The target is a cytoplasmic protein from Paraburkholderia: MIKDKALALEVCNRMLKINGSLDEAIVFVQAHCSAEELDIFKQAMGEVMYMVFEQALIPIYKQHPDLVPEGQRVSGITD

The starting antibody Fv, with its heavy and light chains each numbered sequentially: VH: QVQLVQSGAEVKKPGASVKVSCKAFGYTFTDFKIHWVRQAPGQGLEWVGWIAPKSGVANYAQKFQGRVTMTRDTSISTAYMELSRLRSDDTAVYYCARGTFSLWFFDIWGQGTMVTVSS VL: DIQMTQSPSSVSASVGDRVTIACRASESVKHFLNWYQQRPGKAPQLLIYAAKNLESGVPSRFSGSGSGTDFTLTINSLQPEDFATYYCQQDSGSEDTFGGGTKLEIK

Predicted structure:
């Protein structure tokens, strides 16, 4: 997906920050909104976070297995 | 090595409280939620709740609302679950687990903490 | 509140058999369905995430399928290490919930 390892690392860091920010939004909804609103919002944002994982992170990790965060296991990559 | 290491087995009387710890190693503790799951002897898995270590915000299963408190100490990468007003049916192994890449499926599990509630 | 119904509750099988385990959600969880294996005396381990994706180190004899409300875990050509209890788990709603488990025993 991204051939240069240093650039691939930077892209992964940016994608992880995006997923982290989406999760923080879910945490905010949990803290301030109804359980029904949380159910709807978490389901919607979960789709987005999963697509970032599957479409951006996994392809980069397949090209650069050593970019997988320390101690994280990813099938077919770190084993 | 990424791992979650839990505190040792506890024996409690009905009406007491228990606090189980879960120490994280080998990763950035504040980047991942910690979930708590219990399993009574011979029974299935039961989700208790999660804590987001960065904010300290927790979400509890309805069944445990009012009896469970989840906290953390980010300076020592440790999450805690406290269950109060213990009953005999709270006897279980209590697991902590971490989600993958800020997702909610649990890729790393602690070894479990046996909590026995007996009169 | 999303309820997960898992069937069968137990199954007896022999090494080399093919086994299929079902999991049904009370409402759509889309693809947010995970499978865990728990060997006796051990913590659960993730097998499959997002209905069909194998976790690291999981043999290809395991497969997951389904979406929405109906999901299956299939184990082709059972091995001795596969005799364990299997749990589905949804992570779509505000609470995560597990199925009741399926105990796979040697015949």
């Amino acid at each position: 997906m991204i051939k240069d390892k240093a650039l691939a690392l930077e892209v992964c860091n940016r994608m992880l920050k995006i997923n982290g920010s989406l999760d923080e939004a879910i945490v905010f909804v949990q803290a301030h909104c109804s359980a029904e609103e949380l159910d709807i919002f978490k389901q919607a944002m979960g789709e987005v976070m999963y697509m970032v994982f599957e479409q951006a992170l996994i392809p980069i990790y397949k090209q650069h297995p050593d970019l997988v965060p320390e101690g994280q296991r990813v099938s077919g990559i770190t084993d | 090595q990424v791992q979650l290491v839990q505190s040792g087995a506890e024996v409690k009387k009905p009406g007491a409280s228990v606090k189980v710890s879960c120490k994280a190693f080998g990763y950035t503790f504040t980047d991942f939620k910690i979930h708590w799951v219990r399993q009574a002897p011979g029974q299935g898995l039961e989700w208790v709740g999660w804590i987001a270590p960065k904010s300290g915000v927790a979400n509890y299963a309805q069944k445990f609302q009012g009896r469970v408190t989840m906290t953390r100490d980010t300076s020592i990468s440790t999450a805690y679950m406290e269950l109060s007003r213990l009953r005999s049916d709270d006897t279980a192994v209590y697991y902590c687990a971490r989600g993958t890449f800020s997702l909610w499926f649990f890729d790393i599990w602690g070894q479990g903490t046996m909590v026995t509630v007996s009169s | 509140d999303i309820q997960m119904t898992q069937s069968p509750s137990s199954v007896s099988a022999s090494v080399g058999d093919r086994v299929t385990i079902a999991c049904r959600a009370s409402e759509s969880v889309k693809h947010f369905l995970n499978w865990y294996q728990q060997r006796p005396g051990k913590a659960p381990q993730l097998l499959i995430y997002a209905a069909k994706n194998l976790e690291s180190g999981v043999p290809s004899r395991f497969s997951g399928s389904g979406s929405g409300t109906d999901f299956t875990l299939t184990i082709n050509s059972l091995q001795p290490e596969d005799f364990a209890t299997y749990y589905c788990q949804q992570d779509s709603g505000s609470e995560d919930t597990f199925g009741g488990g399926t105990k796979l025993e040697i015949k």

Every structure and outcome described here is a computed prediction, not an experimental measurement.

## Heavy W104V

This mutation replaces the large indole of heavy Trp104, in CDR-H3, with a small branched side chain. The starting design has no reliable placement on the target, so its contacts are unknown. Following W104V, the target is predicted to be bound about as well as before. The mutant cannot be placed either, so the tie says little about Trp104. The starting design remains the current lead.

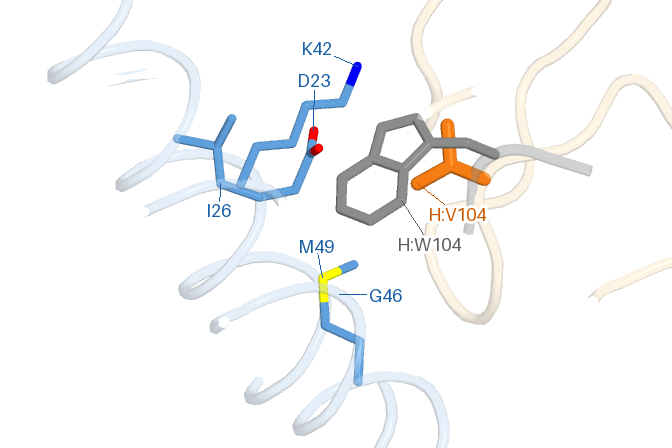
Heavy W104V, with the old side chain gray, the new one orange, and target Asp23, Ile26, Lys42, Gly46 and Met49 blue. The close-ups each come from a single predicted structure, whose polar contacts are dashed; the text follows the consensus of the predictions, so the two can differ.

## Light V29I

Light Val29, in CDR-L1, has no assignable contacts, and isoleucine extends it by one carbon. Following V29I, the modelled complex shows essentially unchanged binding. Ile29 only grazes target Gln43, probably too lightly to matter, and is not kept.

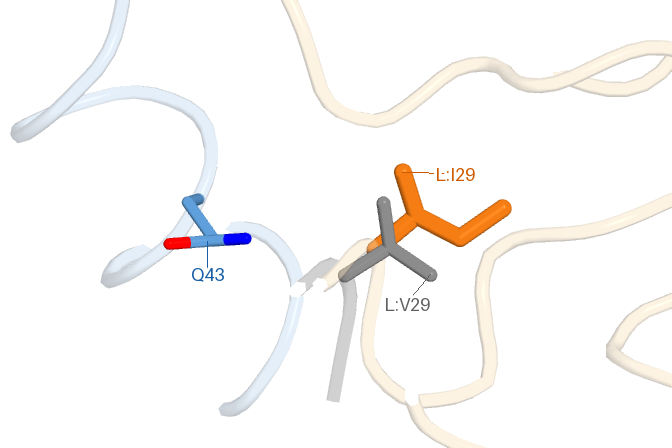
Light V29I beside target Gln43.

## Heavy W104V and light F32T

Here W104V is paired with a change from an aromatic ring to a small polar group at light Phe32, in CDR-L1. Neither original residue has known contacts. As a variant of the current lead, this mutant is a weaker predicted binder. Its placement is uncertain, so contacts cannot explain why. Since W104V alone is neutral, suspicion falls on F32T or the combination. Both mutations are dropped.

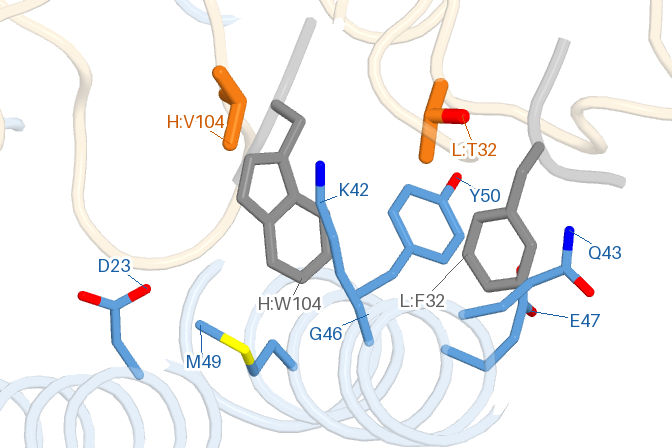
Heavy W104V and light F32T, with target residues including Asp23, Lys42, Gly46 and Tyr50.

## Light S56R

Light Ser56, in CDR-L2 and without established partners, becomes a long, positively charged arginine. For S56R, the computed call is no real difference. The mutant still has no dependable binding geometry to interpret, and serine stays.

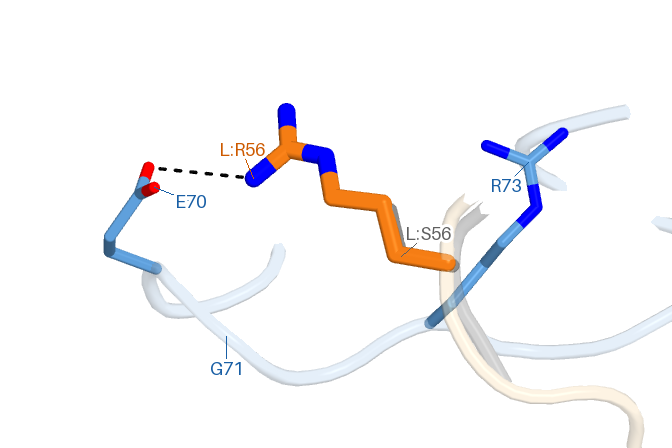
Light S56R near target Glu70, Gly71 and Arg73, with the old binder laid onto the new pose.

## Heavy S55D

This mutation puts a negative charge in CDR-H2 at heavy Ser55, whose contacts are likewise undefined. Given S55D, the antibody is expected to bind the target much as before. Asp55 just brushes target Val27, whose hydrocarbon side chain offers a carboxylate no partner. The current lead is unchanged.

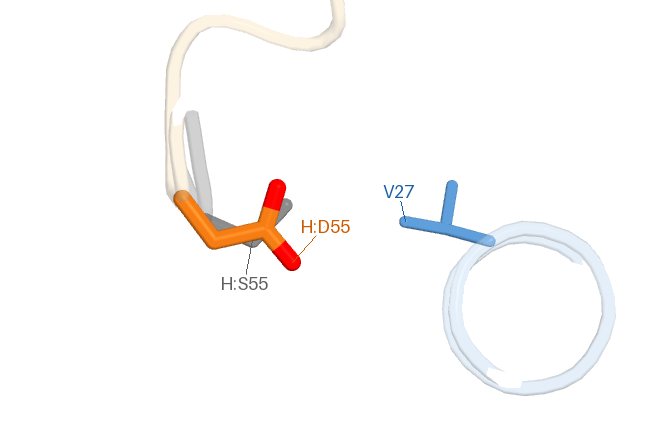
Heavy S55D beside target Val27.

## Heavy A52Y and light N53Y

Tyrosines replace heavy Ala52 in CDR-H2 and light Asn53 in CDR-L2, neither of which has defined contacts. The predicted effect on binding is favorable, and this mutant becomes the current lead.

Heavy Tyr52 hydrogen-bonds to target Glu24 and rests against both Glu24 and Val27, while light Tyr53 hydrogen-bonds to target Glu54. Tyrosine plausibly suits these helical surfaces because its ring covers nonpolar atoms while its hydroxyl reaches a carboxylate. The mutations arrive together, so this comparison cannot divide the credit.

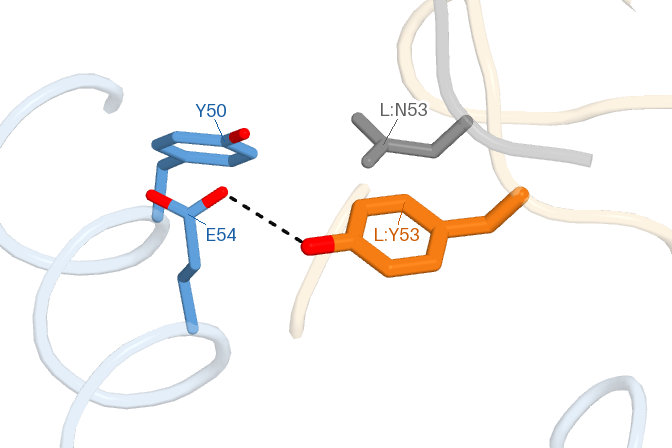
Light N53Y with target Tyr50 and Glu54.

## Heavy W50S

Heavy Trp50, in CDR-H2, lies against target Gln30, and serine removes its whole ring system. Following W50S, the target is predicted to be bound worse than by the current lead. Ser50 makes no lasting contact, and the salt bridge from light Lys52 to target Glu54 also disappears. Serine is probably too short to fill the space, so tryptophan stays.

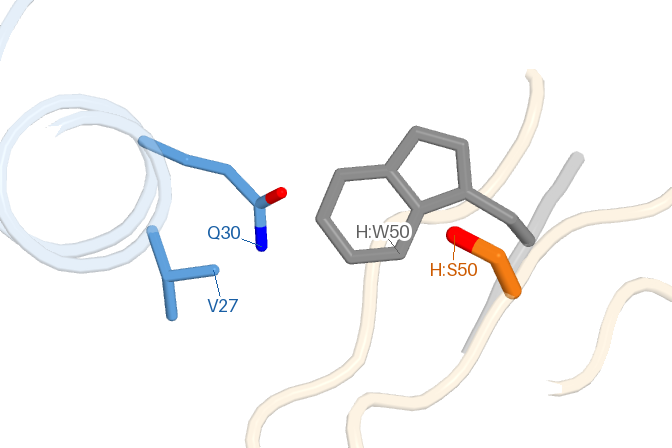
Heavy W50S with target Val27 and Gln30.

## Light Y53Q

Light Tyr53, which hydrogen-bonds to target Glu54, becomes glutamine, also polar but flexible and without a ring. Following Y53Q, the modelled complex shows impaired binding.

Gln53 only skims target Tyr50, Val74 and Ser75, and target Glu54 loses both the hydrogen bond and its bridge to light Lys52. New contacts from light Phe32 to target Glu47 and light Ser92 to target Gln43 apparently do not compensate. Tyrosine's reach and rigidity seem to matter, and it is retained.

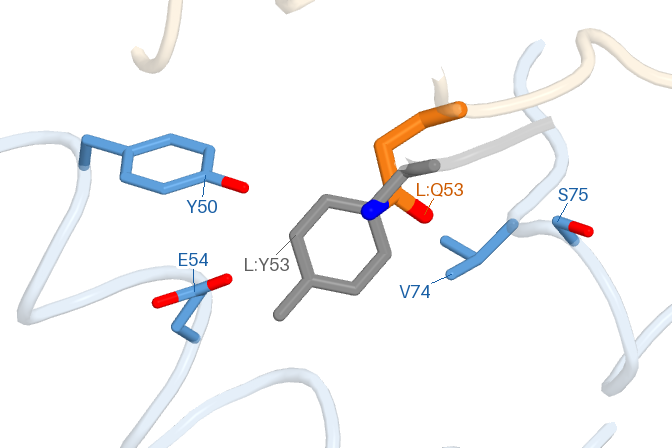
Light Y53Q with target Tyr50, Glu54, Val74 and Ser75.

## Heavy R98L and L103I

Both mutations fall in CDR-H3, where heavy Arg98 scarcely reaches target Gly71 and heavy Leu103 nestles against target Tyr50 and Phe53. As a variant of the current lead, the double mutant is a weaker predicted binder and is set aside.

Leu98 has no persistent contact, and Ile103 only grazes target Phe53. Elsewhere, light Phe32 gains packing against target Glu47, and light Asp91 and Asp96 form salt bridges with target Lys42, though Asp91 loses its backbone hydrogen bond there. Isoleucine's earlier branch may fit the aromatic patch poorly, but losing the arginine could equally be responsible.

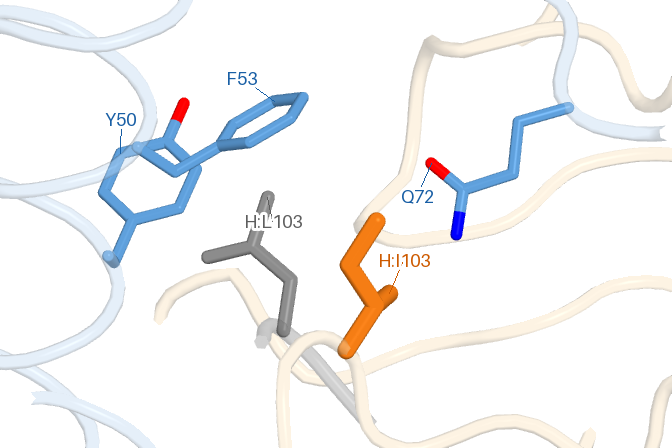
Heavy L103I with target Tyr50, Phe53 and Gln72.

## Heavy R98Q

Heavy Arg98, with its marginal contact to target Gly71, now changes alone, to neutral glutamine. For R98Q, the computed call is worse binding.

Gln98 holds no steady contact, and the antibody shifts on the target. Heavy Thr100 gains contacts with target Gln72, and heavy Phe101 with target Phe53, while light Lys52 loses its bridge to target Glu54. Both mutants lacking Arg98 fare worse, suggesting that it supports CDR-H3 from the loop's base. Arginine stays.

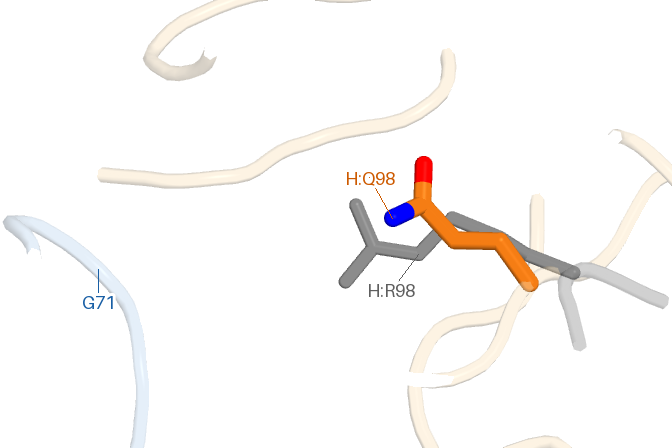
Heavy R98Q near target Gly71.

## Light E55Q

Light Glu55, in CDR-L2, lies against target Arg73 and forms a salt bridge with it. Glutamine keeps the shape but removes the charge. Given E55Q, the antibody is expected to bind about equally well. Gln55 instead contacts target Gly71 and hydrogen-bonds to its backbone, so one interaction with this loop may substitute for another. The mutation is not carried forward.

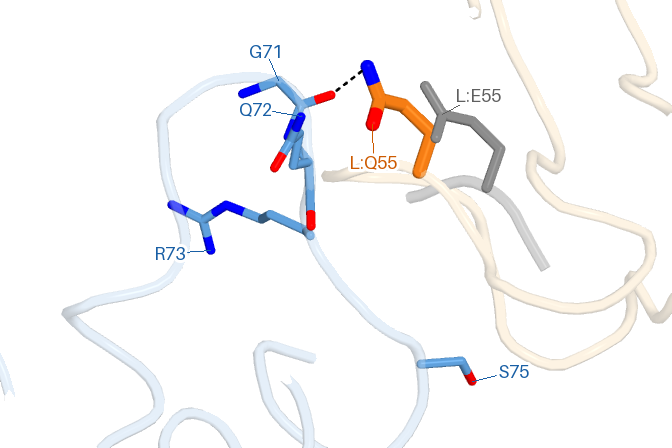
Light E55Q with target Gly71, Gln72, Arg73 and Ser75.

## Heavy F101L

Heavy Phe101, in CDR-H3, lightly touches target Leu16, Asn19, Gly20, Asp23 and Met49. The predicted effect of replacing it with leucine is neutral.

Leu101 keeps similarly faint contacts, except with Asp23. Heavy Ser102 gains a backbone hydrogen bond to target Asn19, and light Tyr53 and Glu55 settle against target Ile58 and Gly71, respectively, while light Ser94 loses its packing with target Leu38. Either hydrophobic side chain seems adequate at this loose site, and the current lead keeps phenylalanine.

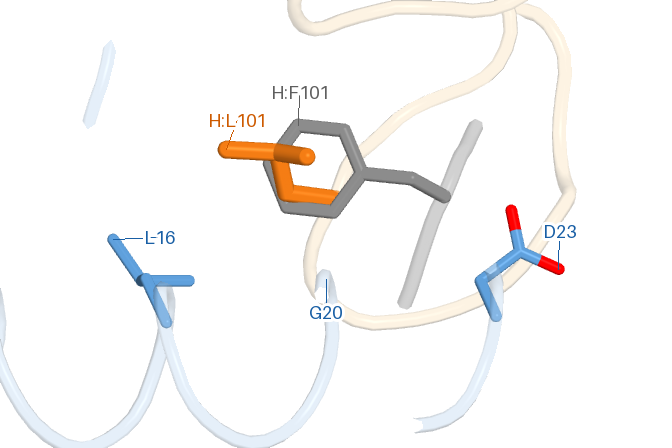
Heavy F101L with target Leu16, Gly20 and Asp23.

## Light S94A

Light Ser94, in CDR-L3, sits against target Leu38 and makes a backbone hydrogen bond to target Asp39. Alanine removes its hydroxyl. Following S94A, the target is predicted to be bound better than by the current lead.

Ala94 preserves both interactions and adds packing against Asp39, while heavy Phe105 gains contact with target Gln72. The backbone bond needs no hydroxyl, and a plain methyl group probably fits better beside the leucine. This mutant becomes the current lead.

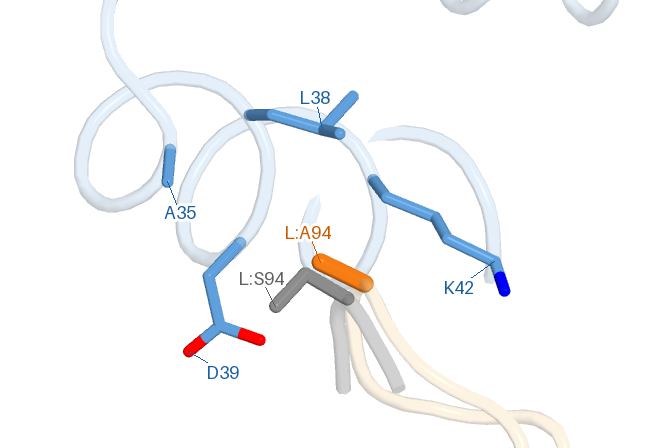
Light S94A with target Ala35, Leu38, Asp39 and Lys42.

## Light S28A

The same substitution now falls on light Ser28, a CDR-L1 residue with no stable target contact. Following S28A, the modelled complex shows impaired binding.

Ala28 hardly reaches target Gln43, but backbone hydrogen bonds vanish elsewhere, from heavy Ala58 to target Gln30 and from light Ala94 to target Asp39. Local contacts do not explain this, though an indirect effect on loop shape is possible. Serine is retained.

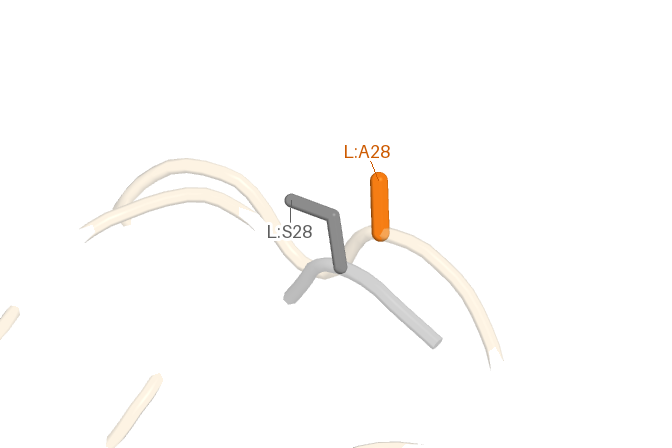
Light S28A, with no target residue close enough to be drawn.

## Light D91S

Light Asp91, in CDR-L3, makes a backbone hydrogen bond to target Lys42. Serine is smaller and uncharged. As a variant of the current lead, D91S is a stronger predicted binder and is carried forward.

Ser91 keeps the backbone bond, and light Lys52 loses its bridge to target Glu54, so the contacts do not account for the gain. One possibility is that serine costs less to bury than a carboxylate, which must shed tightly held water.

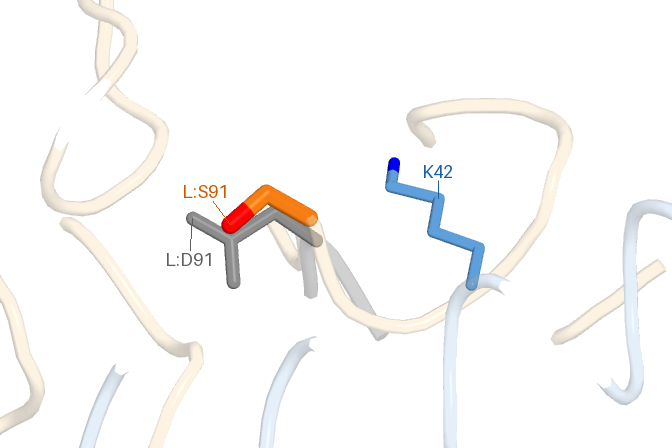
Light D91S beside target Lys42.

## What the predictions favor

The best design overall carries heavy A52Y with light N53Y, D91S and S94A: VH: QVQLVQSGAEVKKPGASVKVSCKAFGYTFTDFKIHWVRQAPGQGLEWVGWIYPKSGVANYAQKFQGRVTMTRDTSISTAYMELSRLRSDDTAVYYCARGTFSLWFFDIWGQGTMVTVSS VL: DIQMTQSPSSVSASVGDRVTIACRASESVKHFLNWYQQRPGKAPQLLIYAAKYLESGVPSRFSGSGSGTDFTLTINSLQPEDFATYYCQQSSGAEDTFGGGTKLEIK

It is predicted to bind far better than the starting design, and its interface is modelled with confidence.

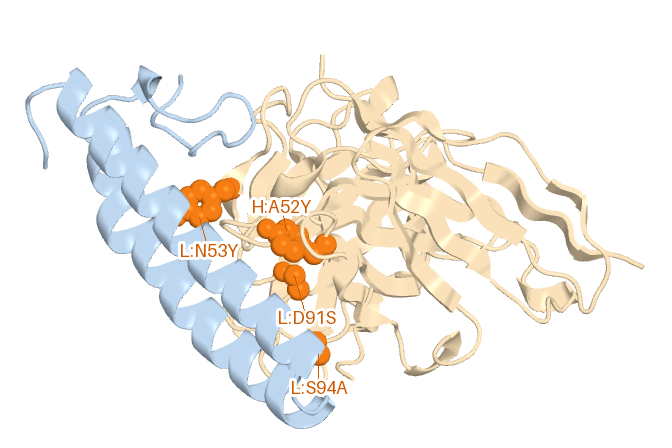
The whole final complex, with the target pale blue, the binder pale orange and the side chains that differ from the start as orange spheres.

Along the target helix from Asn19 to Ala31, the predictions favor aromatic packing flanked by positive charge. Heavy Trp50 and Tyr52 together cover target Glu24, Val27 and Gln30, while heavy Lys33 and Lys54 pair with target Asp23 and Glu24. Heavy Trp104 links target Asp23 to the neighboring helix around Gly46 and Met49, although it is never varied in a confidently placed design.

On that neighboring helix, the favored design sets hydrophobic side chains, heavy Leu103 and light Phe32, against the patch around target Tyr50, and light Tyr53 reaches target Glu54. Small, uncharged residues are preferred at light positions 91 and 94, where the hydrogen bonds involve backbone, while light Asp96 supplies the charge partner for target Lys42. The target loop around Gly71 and Arg73 meets CDR-L2 and accepts either glutamate or glutamine at light position 55.

The predictions argue against stripping the rings from heavy Trp50 or light Tyr53 and, less certainly, against altering heavy Leu103 or light Phe32. They also favor keeping heavy Arg98 and light Ser28, although neither makes much direct contact. Individual salt bridges appear more negotiable, since the best design does without those from light Lys52 and Glu55.